Side-chain swaps in a minibinder against an amino acid adenylation domain protein

The binder covers a mostly helical surface of an amino acid adenylation domain protein from Gammaproteobacteria, where hydrophobic side chains lie among serines and a few charged residues. It is a 93-residue minibinder that meets this surface with its first two helices and the loop between them.

Target sequence: MSNDKAILPSEIEKNIISIWRTVLNNPKVSIQENFFDAGGNSLLMSKVYREIKNKMESPISIVDLFQYPTVQMLSKRISEIHAGKSSSKK

Starting binder sequence: SEELNRLLVVKRFVKKVMKDLDEGGIDTSDMIIEIMKALKKLIKKNPKVYKKAEKRLDRLMESEASDKIQLKELLKITEIMIKDAEKEIKKNQ

Here is the predicted structure of the unmutated complex.
Amino acid sequence: MSNDKAILPSEIEKNIISIWRTVLNNPKVSIQENFFDAGGNSLLMSKVYREIKNKMESPISIVDLFQYPTVQMLSKRISEIHAGKSSSKK
Amino acid sequence: SEELNRLLVVKRFVKKVMKDLDEGGIDTSDMIIEIMKALKKLIKKNPKVYKKAEKRLDRLMESEASDKIQLKELLKITEIMIKDAEKEIKKNQ
């Protein structure tokens, strides 16, 4: 079997939800919940950002976390970055 | 434009951080650093367009102002960048 895949979208979601649940101290947060509705604030967002930078090879900005405020949306954004940085590569 | 949309998001984010500081008294120092990095990245994409904002941001990065004052200045810098981006879009129509 081939094992040349770098990161699956489902693996990205799994990593991000784990970070959120730890930082928010809430094991029941779902991938569809808005970060701020789930008890987040700007400080907790900066902690999530730091954990993502430490655990994942992604050049995301903290603004991405605000712009894509659910695990599902943020995971899709990170997946797009990993698959091919430039959206206008041609 | 993507760049203008991104700046509008940054403006809303700065306002959220200011609200969290005012209401919760949370430590915003790391967030301020990350906002500064995000703005510098946008400036770097079009440095001629954002010259005024760049000067203000460089001065702010060297200052010892309180977080509240820094956030107010970051909001102003973002607003300057939005105006400059809007002017640039109109020039290129």

All structures and binding effects described here are computed, and experiments would be needed to confirm them. Each mutant carries one swap in the binder and is compared with the working design, the best one up to that point.

1. I26→V shortens a loop residue that rests against target S42 and L43. Predicted affinity is essentially unchanged, and I26 stays. Valine reaches only L43, which suggests that the contact with S42 contributes little.

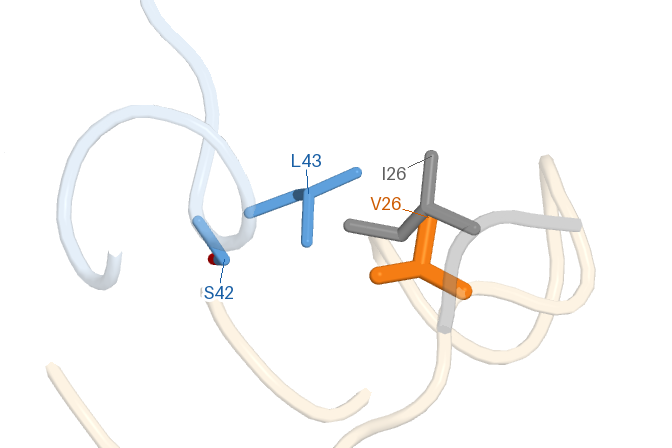
I26→V beside target S42 and L43, with the old side chain in gray, the new one in orange and target residues in blue. The close-ups each come from a single predicted structure, whose polar contacts are dashed; the text follows the consensus of the predictions, so the two can differ.

2. R6→A removes a helix 1 arginine that lies against target V63, forms a salt bridge with D64 and hydrogen-bonds to Q67. The swap is predicted to impair binding. Alanine makes no lasting contact, though this mutant cannot tell us which lost interaction matters most.

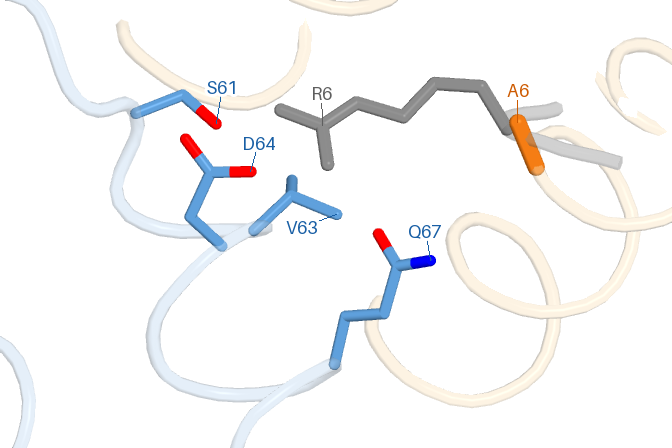
R6→A with target V63, D64 and Q67.

3. F13→R puts a charge in place of the helix 1 ring that sits against target M45, I62 and F66. Predicted binding is much weaker. The mutant has no reliable placement on the target, probably because this hydrophobic patch offers little to compensate for burying a charge.

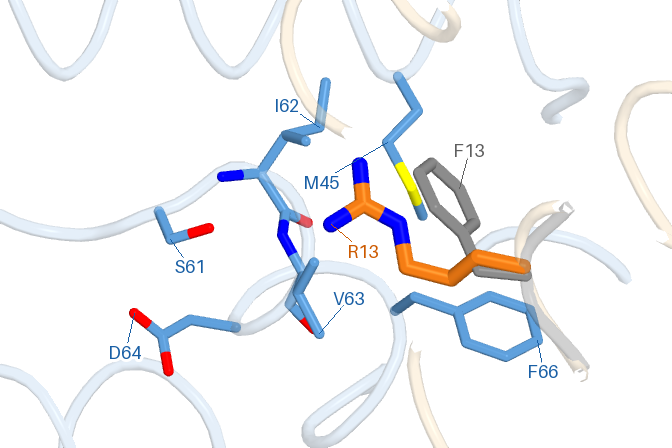
F13→R, overlaid on the working design's pose, with target M45, I62 and F66.

4. V9→D replaces a helix 1 valine that touches target F66 and Q67. This mutant is a far poorer predicted binder. Its position on the target is uncertain, but a carboxylate would plausibly pay heavily for shedding water beside the F66 ring.

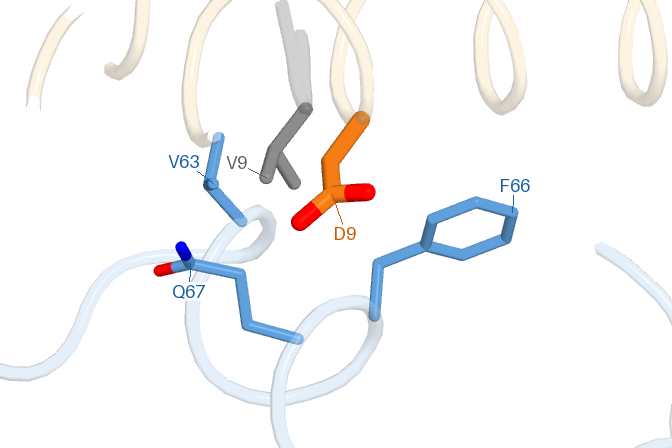
V9→D near target V63, F66 and Q67.

5. I26→M offers a longer, more flexible side chain where isoleucine meets target S42 and L43. Predicted binding is about the same, so I26 remains. Like valine, methionine touches only L43, and the site appears to accept several hydrophobic shapes.

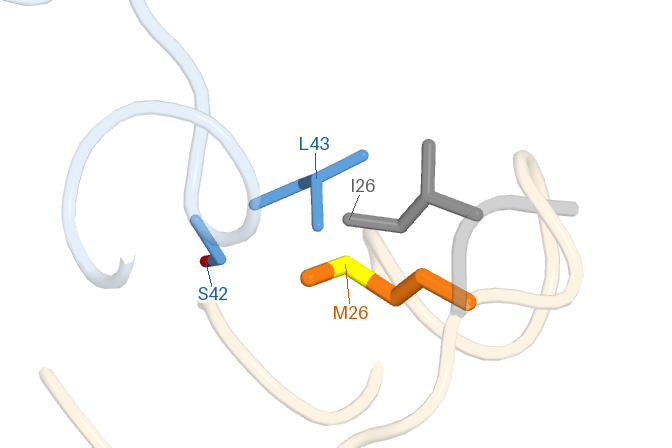
I26→M beside target S42 and L43.

6. M31→K changes a helix 2 methionine lying against target S42, S46 and I62. The swap is predicted to diminish binding sharply. Lysine still touches S42 and I62, and it hydrogen-bonds to S46 and the S42 backbone. However, binder D20 loses its packing and backbone hydrogen bond with target S42, and binder K16 leaves target F36. The new bonds seem to be poor compensation for crowding in a charge and disturbing neighboring contacts.

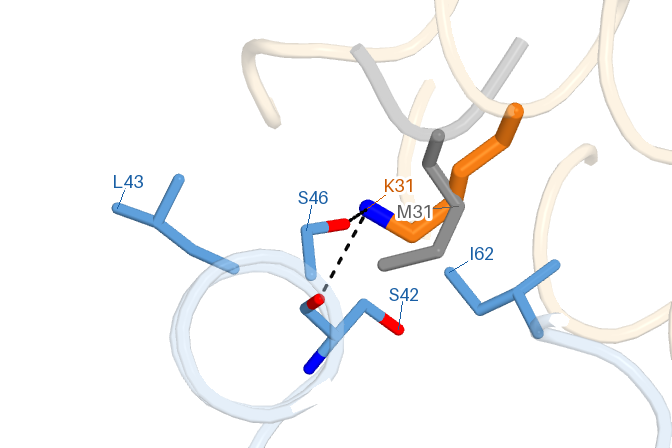
M31→K among target S42, S46 and I62.

7. R6→E reverses the charge of the residue that contacts target V63, D64 and Q67. Predicted affinity is lower. Glutamate holds no steady contact. Repulsion from D64 may contribute, but neutral alanine also scores as a poorer predicted binder, so the lost contacts could be explanation enough.

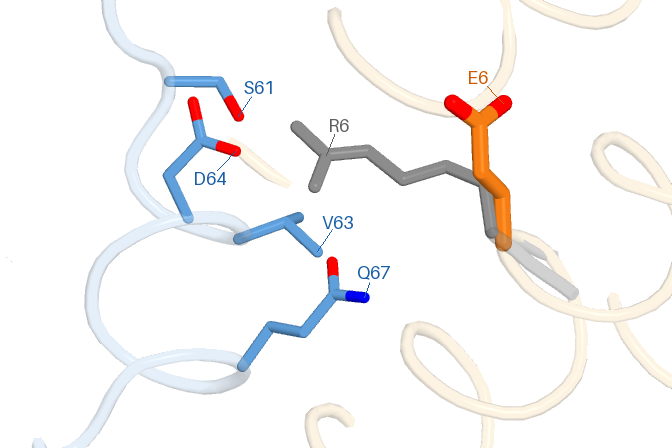
R6→E with target V63, D64 and Q67.

8. R6→S sets a small polar residue where arginine reaches target V63, D64 and Q67. The result is a poorer predicted binder. Serine forms no persistent contact, presumably because it is too short to reach these partners.

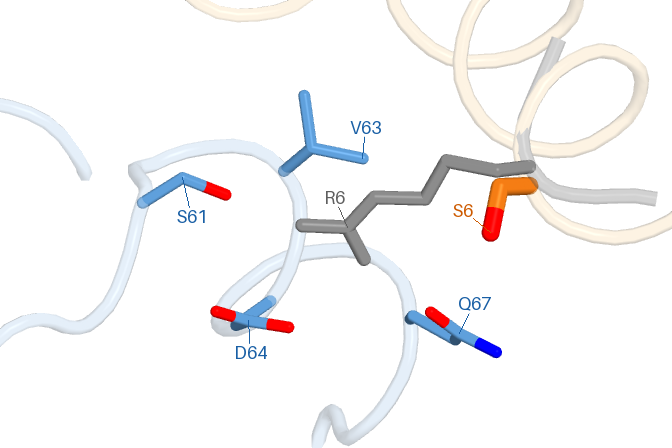
R6→S facing target V63, D64 and Q67.

9. D20→Y replaces a helix 1 aspartate that nestles against target S42 and hydrogen-bonds to both its side chain and its backbone. The swap is predicted to impair binding severely. No dependable pose emerges, and a bulky ring is unlikely to reproduce the close polar fit of aspartate.

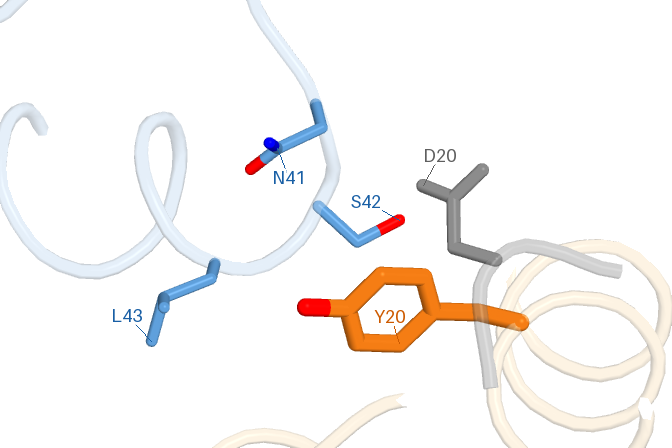
D20→Y near target N41, S42 and L43.

10. R6→F puts an aromatic ring in place of the arginine touching target V63, D64 and Q67. Predicted binding is stronger, and this mutant becomes the working design. Phenylalanine rests on V63 and gives up both polar interactions. Elsewhere, binder V17 now meets target S42 and binder M31 meets target M45, while binder E34 loses its hydrogen bond to target Y49. Arginine and phenylalanine both cover V63, whereas alanine, glutamate and serine do not, so nonpolar contact here appears to matter more than the salt bridge.

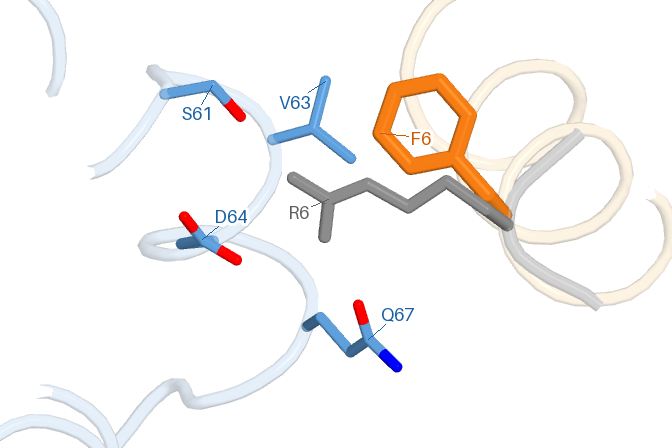
R6→F with target V63, D64 and Q67.

11. M31→A trims the methionine that now contacts target S42, M45, S46 and I62. The swap is predicted to improve binding and is carried forward. Alanine only grazes S42, S46 and I62, and binder F13 loses a contact with target V63, so the contacts alone do not explain the gain. One possibility, consistent with the lysine mutant, is that a long side chain crowds this spot.

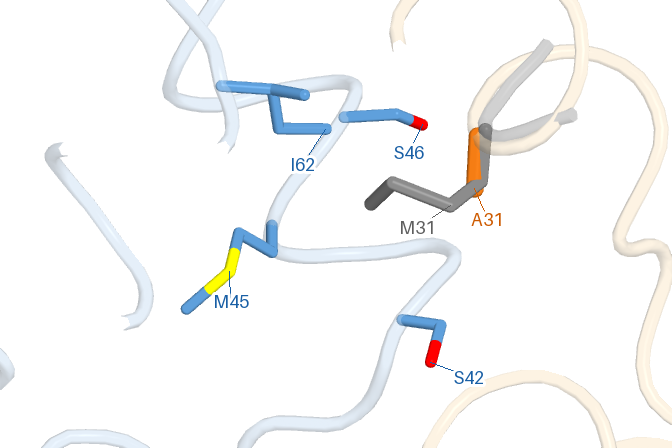
M31→A among target S42, M45, S46 and I62.

12. E2→Q neutralizes a helix 1 glutamate that has no stable contact with the target. Predicted affinity hardly moves, and E2 is retained. Glutamine merely brushes K89 and K90 at the end of the target chain, probably too lightly to matter.

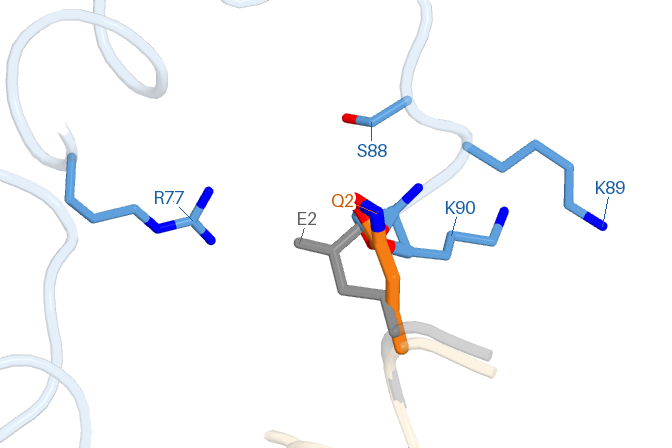
E2→Q near target K89 and K90.

13. V17→A shrinks a helix 1 valine that sits against target S42. Predicted affinity is much lower. Alanine scarcely reaches S42, although binder D20 gains a contact with target N41. Valine may fill space that supports this part of the interface, but the drop is larger than the contact changes suggest.

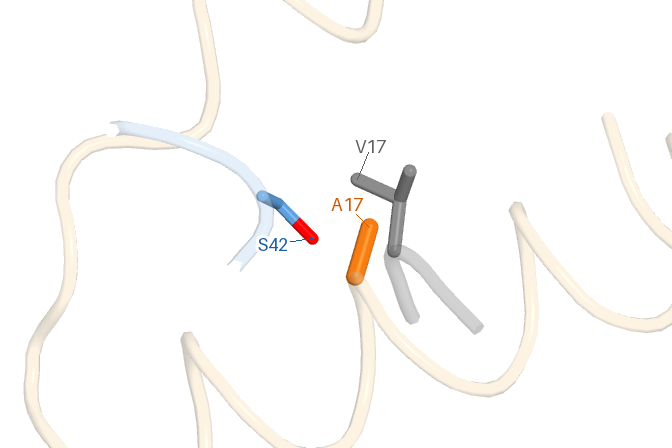
V17→A beside target S42.

14. K41→M alters a helix 2 lysine that only skims target P59. The swap is predicted to leave binding much as it is, and K41 stays. Methionine finds no steady partner, so the position seems to lie at the fringe of the interface.

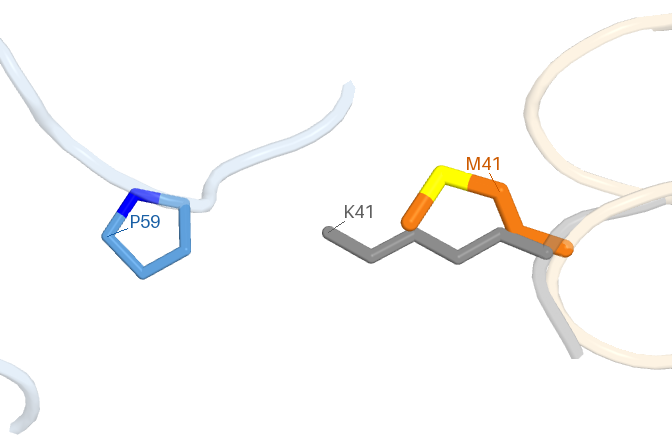
K41→M near target P59.

15. D20→Q lengthens and neutralizes the residue that hydrogen-bonds to the side chain and backbone of target S42. This is a much poorer predicted binder. Glutamine keeps both kinds of bond and also touches target N41, so the contacts do not account for the loss. Taken with the tyrosine mutant, the result suggests that the short reach or negative charge of aspartate is important.

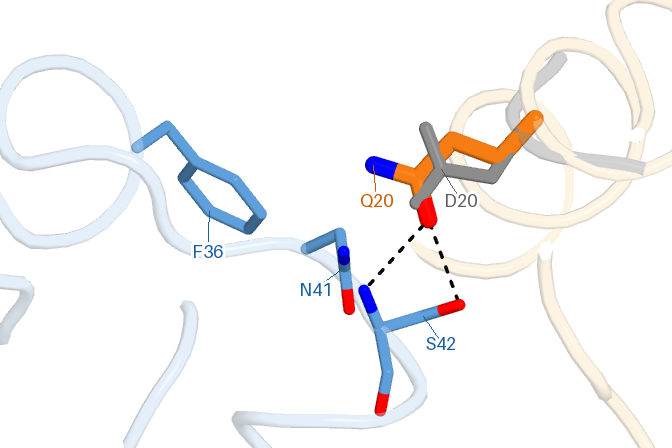
D20→Q with target N41 and S42.

16. E34→L replaces a helix 2 glutamate that lies against target Y49 and I62. The swap is predicted to boost binding, and it joins the working design. Leucine keeps those contacts and extends to target S46 and R50. Binder D30 also gains contact with target S46, while binder K37 comes close to the like charge of target R50. With the hydrogen bond to Y49 already gone, a nonpolar side chain probably suits the tyrosine ring and I62 better than a carboxylate does.

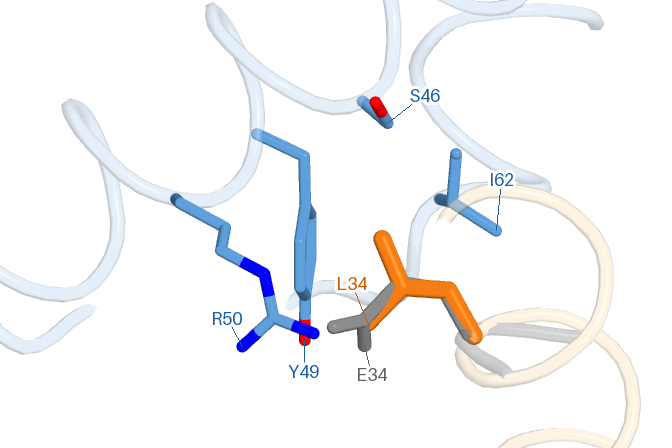
E34→L among target S46, Y49, R50 and I62.

17. K16→E reverses the charge of a helix 1 lysine that lies along target F36 and F66. Predicted binding is far weaker. The mutant cannot be placed with confidence. Aromatic faces generally suit the long hydrocarbon stem and positive tip of lysine better than a shorter, negative side chain, which may explain the loss.

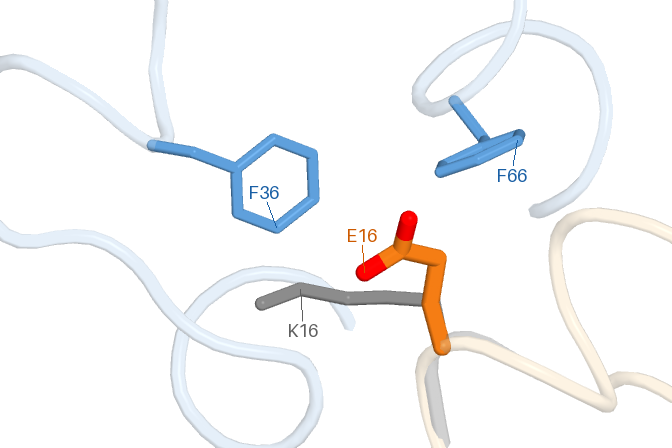
K16→E, overlaid on the working design's pose, with target F36 and F66.

18. F6→E exchanges the ring resting on target V63 for an acid. The swap is predicted to diminish binding greatly. Glutamate again makes no lasting contact, and the binder shifts. Binder V9, I26 and D30 lose touch with target V63, N41 and S46, respectively, while binder F13, L34 and K41 pick up target V63, S42 and S61. Covering V63 from position 6 may therefore help to seat the whole binder.

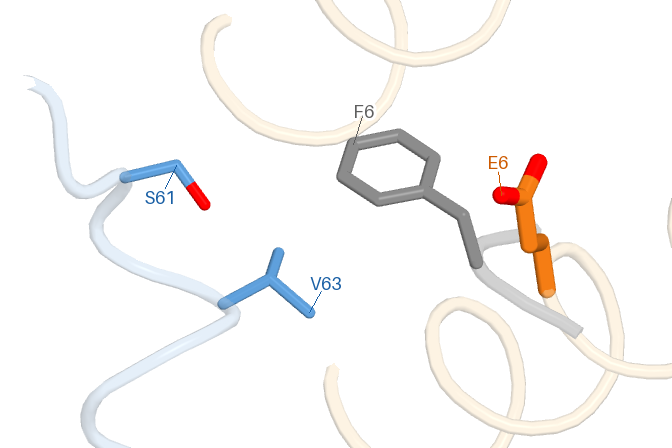
F6→E near target S61 and V63.

19. D27→S changes a loop aspartate that has only a glancing contact with target L43. Predicted affinity falls steeply, and D27 is kept. The mutant has no trustworthy pose, which the loss of so faint a contact does not explain. Aspartate might instead help to shape the loop leading into helix 2.

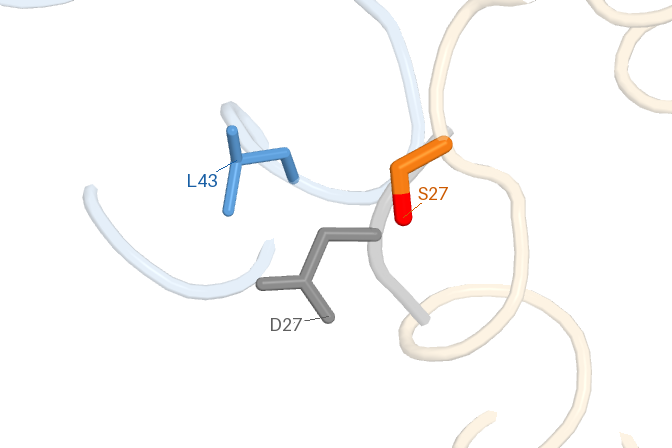
D27→S beside target L43.

The best design overall carries R6→F + M31→A + E34→L. It is a far better predicted binder than the starting design, and its interface is modelled with confidence.

Final binder sequence: SEELNFLLVVKRFVKKVMKDLDEGGIDTSDAIILIMKALKKLIKKNPKVYKKAEKRLDRLMESEASDKIQLKELLKITEIMIKDAEKEIKKNQ

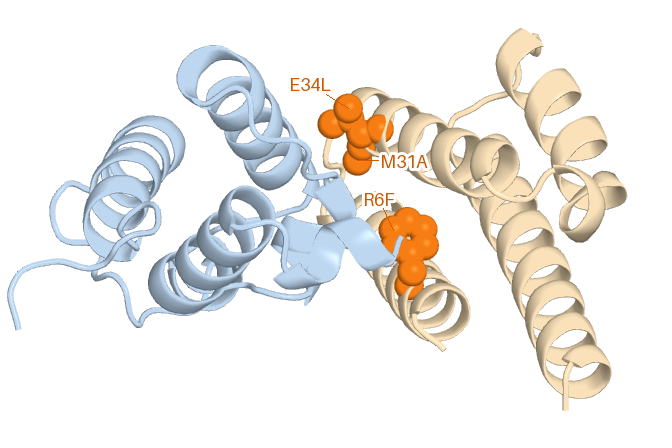
The final complex, with the target in pale blue, the binder in pale orange and the side chains that differ from the start as orange spheres.

The predictions favor a binder that covers the target's hydrophobic patch with nonpolar side chains. On helix 1, this means an aromatic residue at position 6 against target V63, valine at 9 against V63, F66 and Q67, and phenylalanine at 13 against M45, I62 and F66. Lysine at 16 suits target F36 and F66. Binder V10 and R12 also touch this patch but are untested. Around target S42 the preferences appear exacting, with valine at 17, a hydrogen-bonding aspartate at 20 and a small residue, alanine, at 31. Leucine is favored at 34, against target Y49 and I62, near the salt bridge between binder D30 and target R50.

Binder position 26 accepts isoleucine, valine or methionine against target L43, and positions 2 and 41 tolerate the swaps tried. The predictions argue against acids at 6, 9 and 16, small residues at 6 and 17, positive charges at 13 and 31, larger neutral residues at 20, and serine in place of the loop aspartate at 27.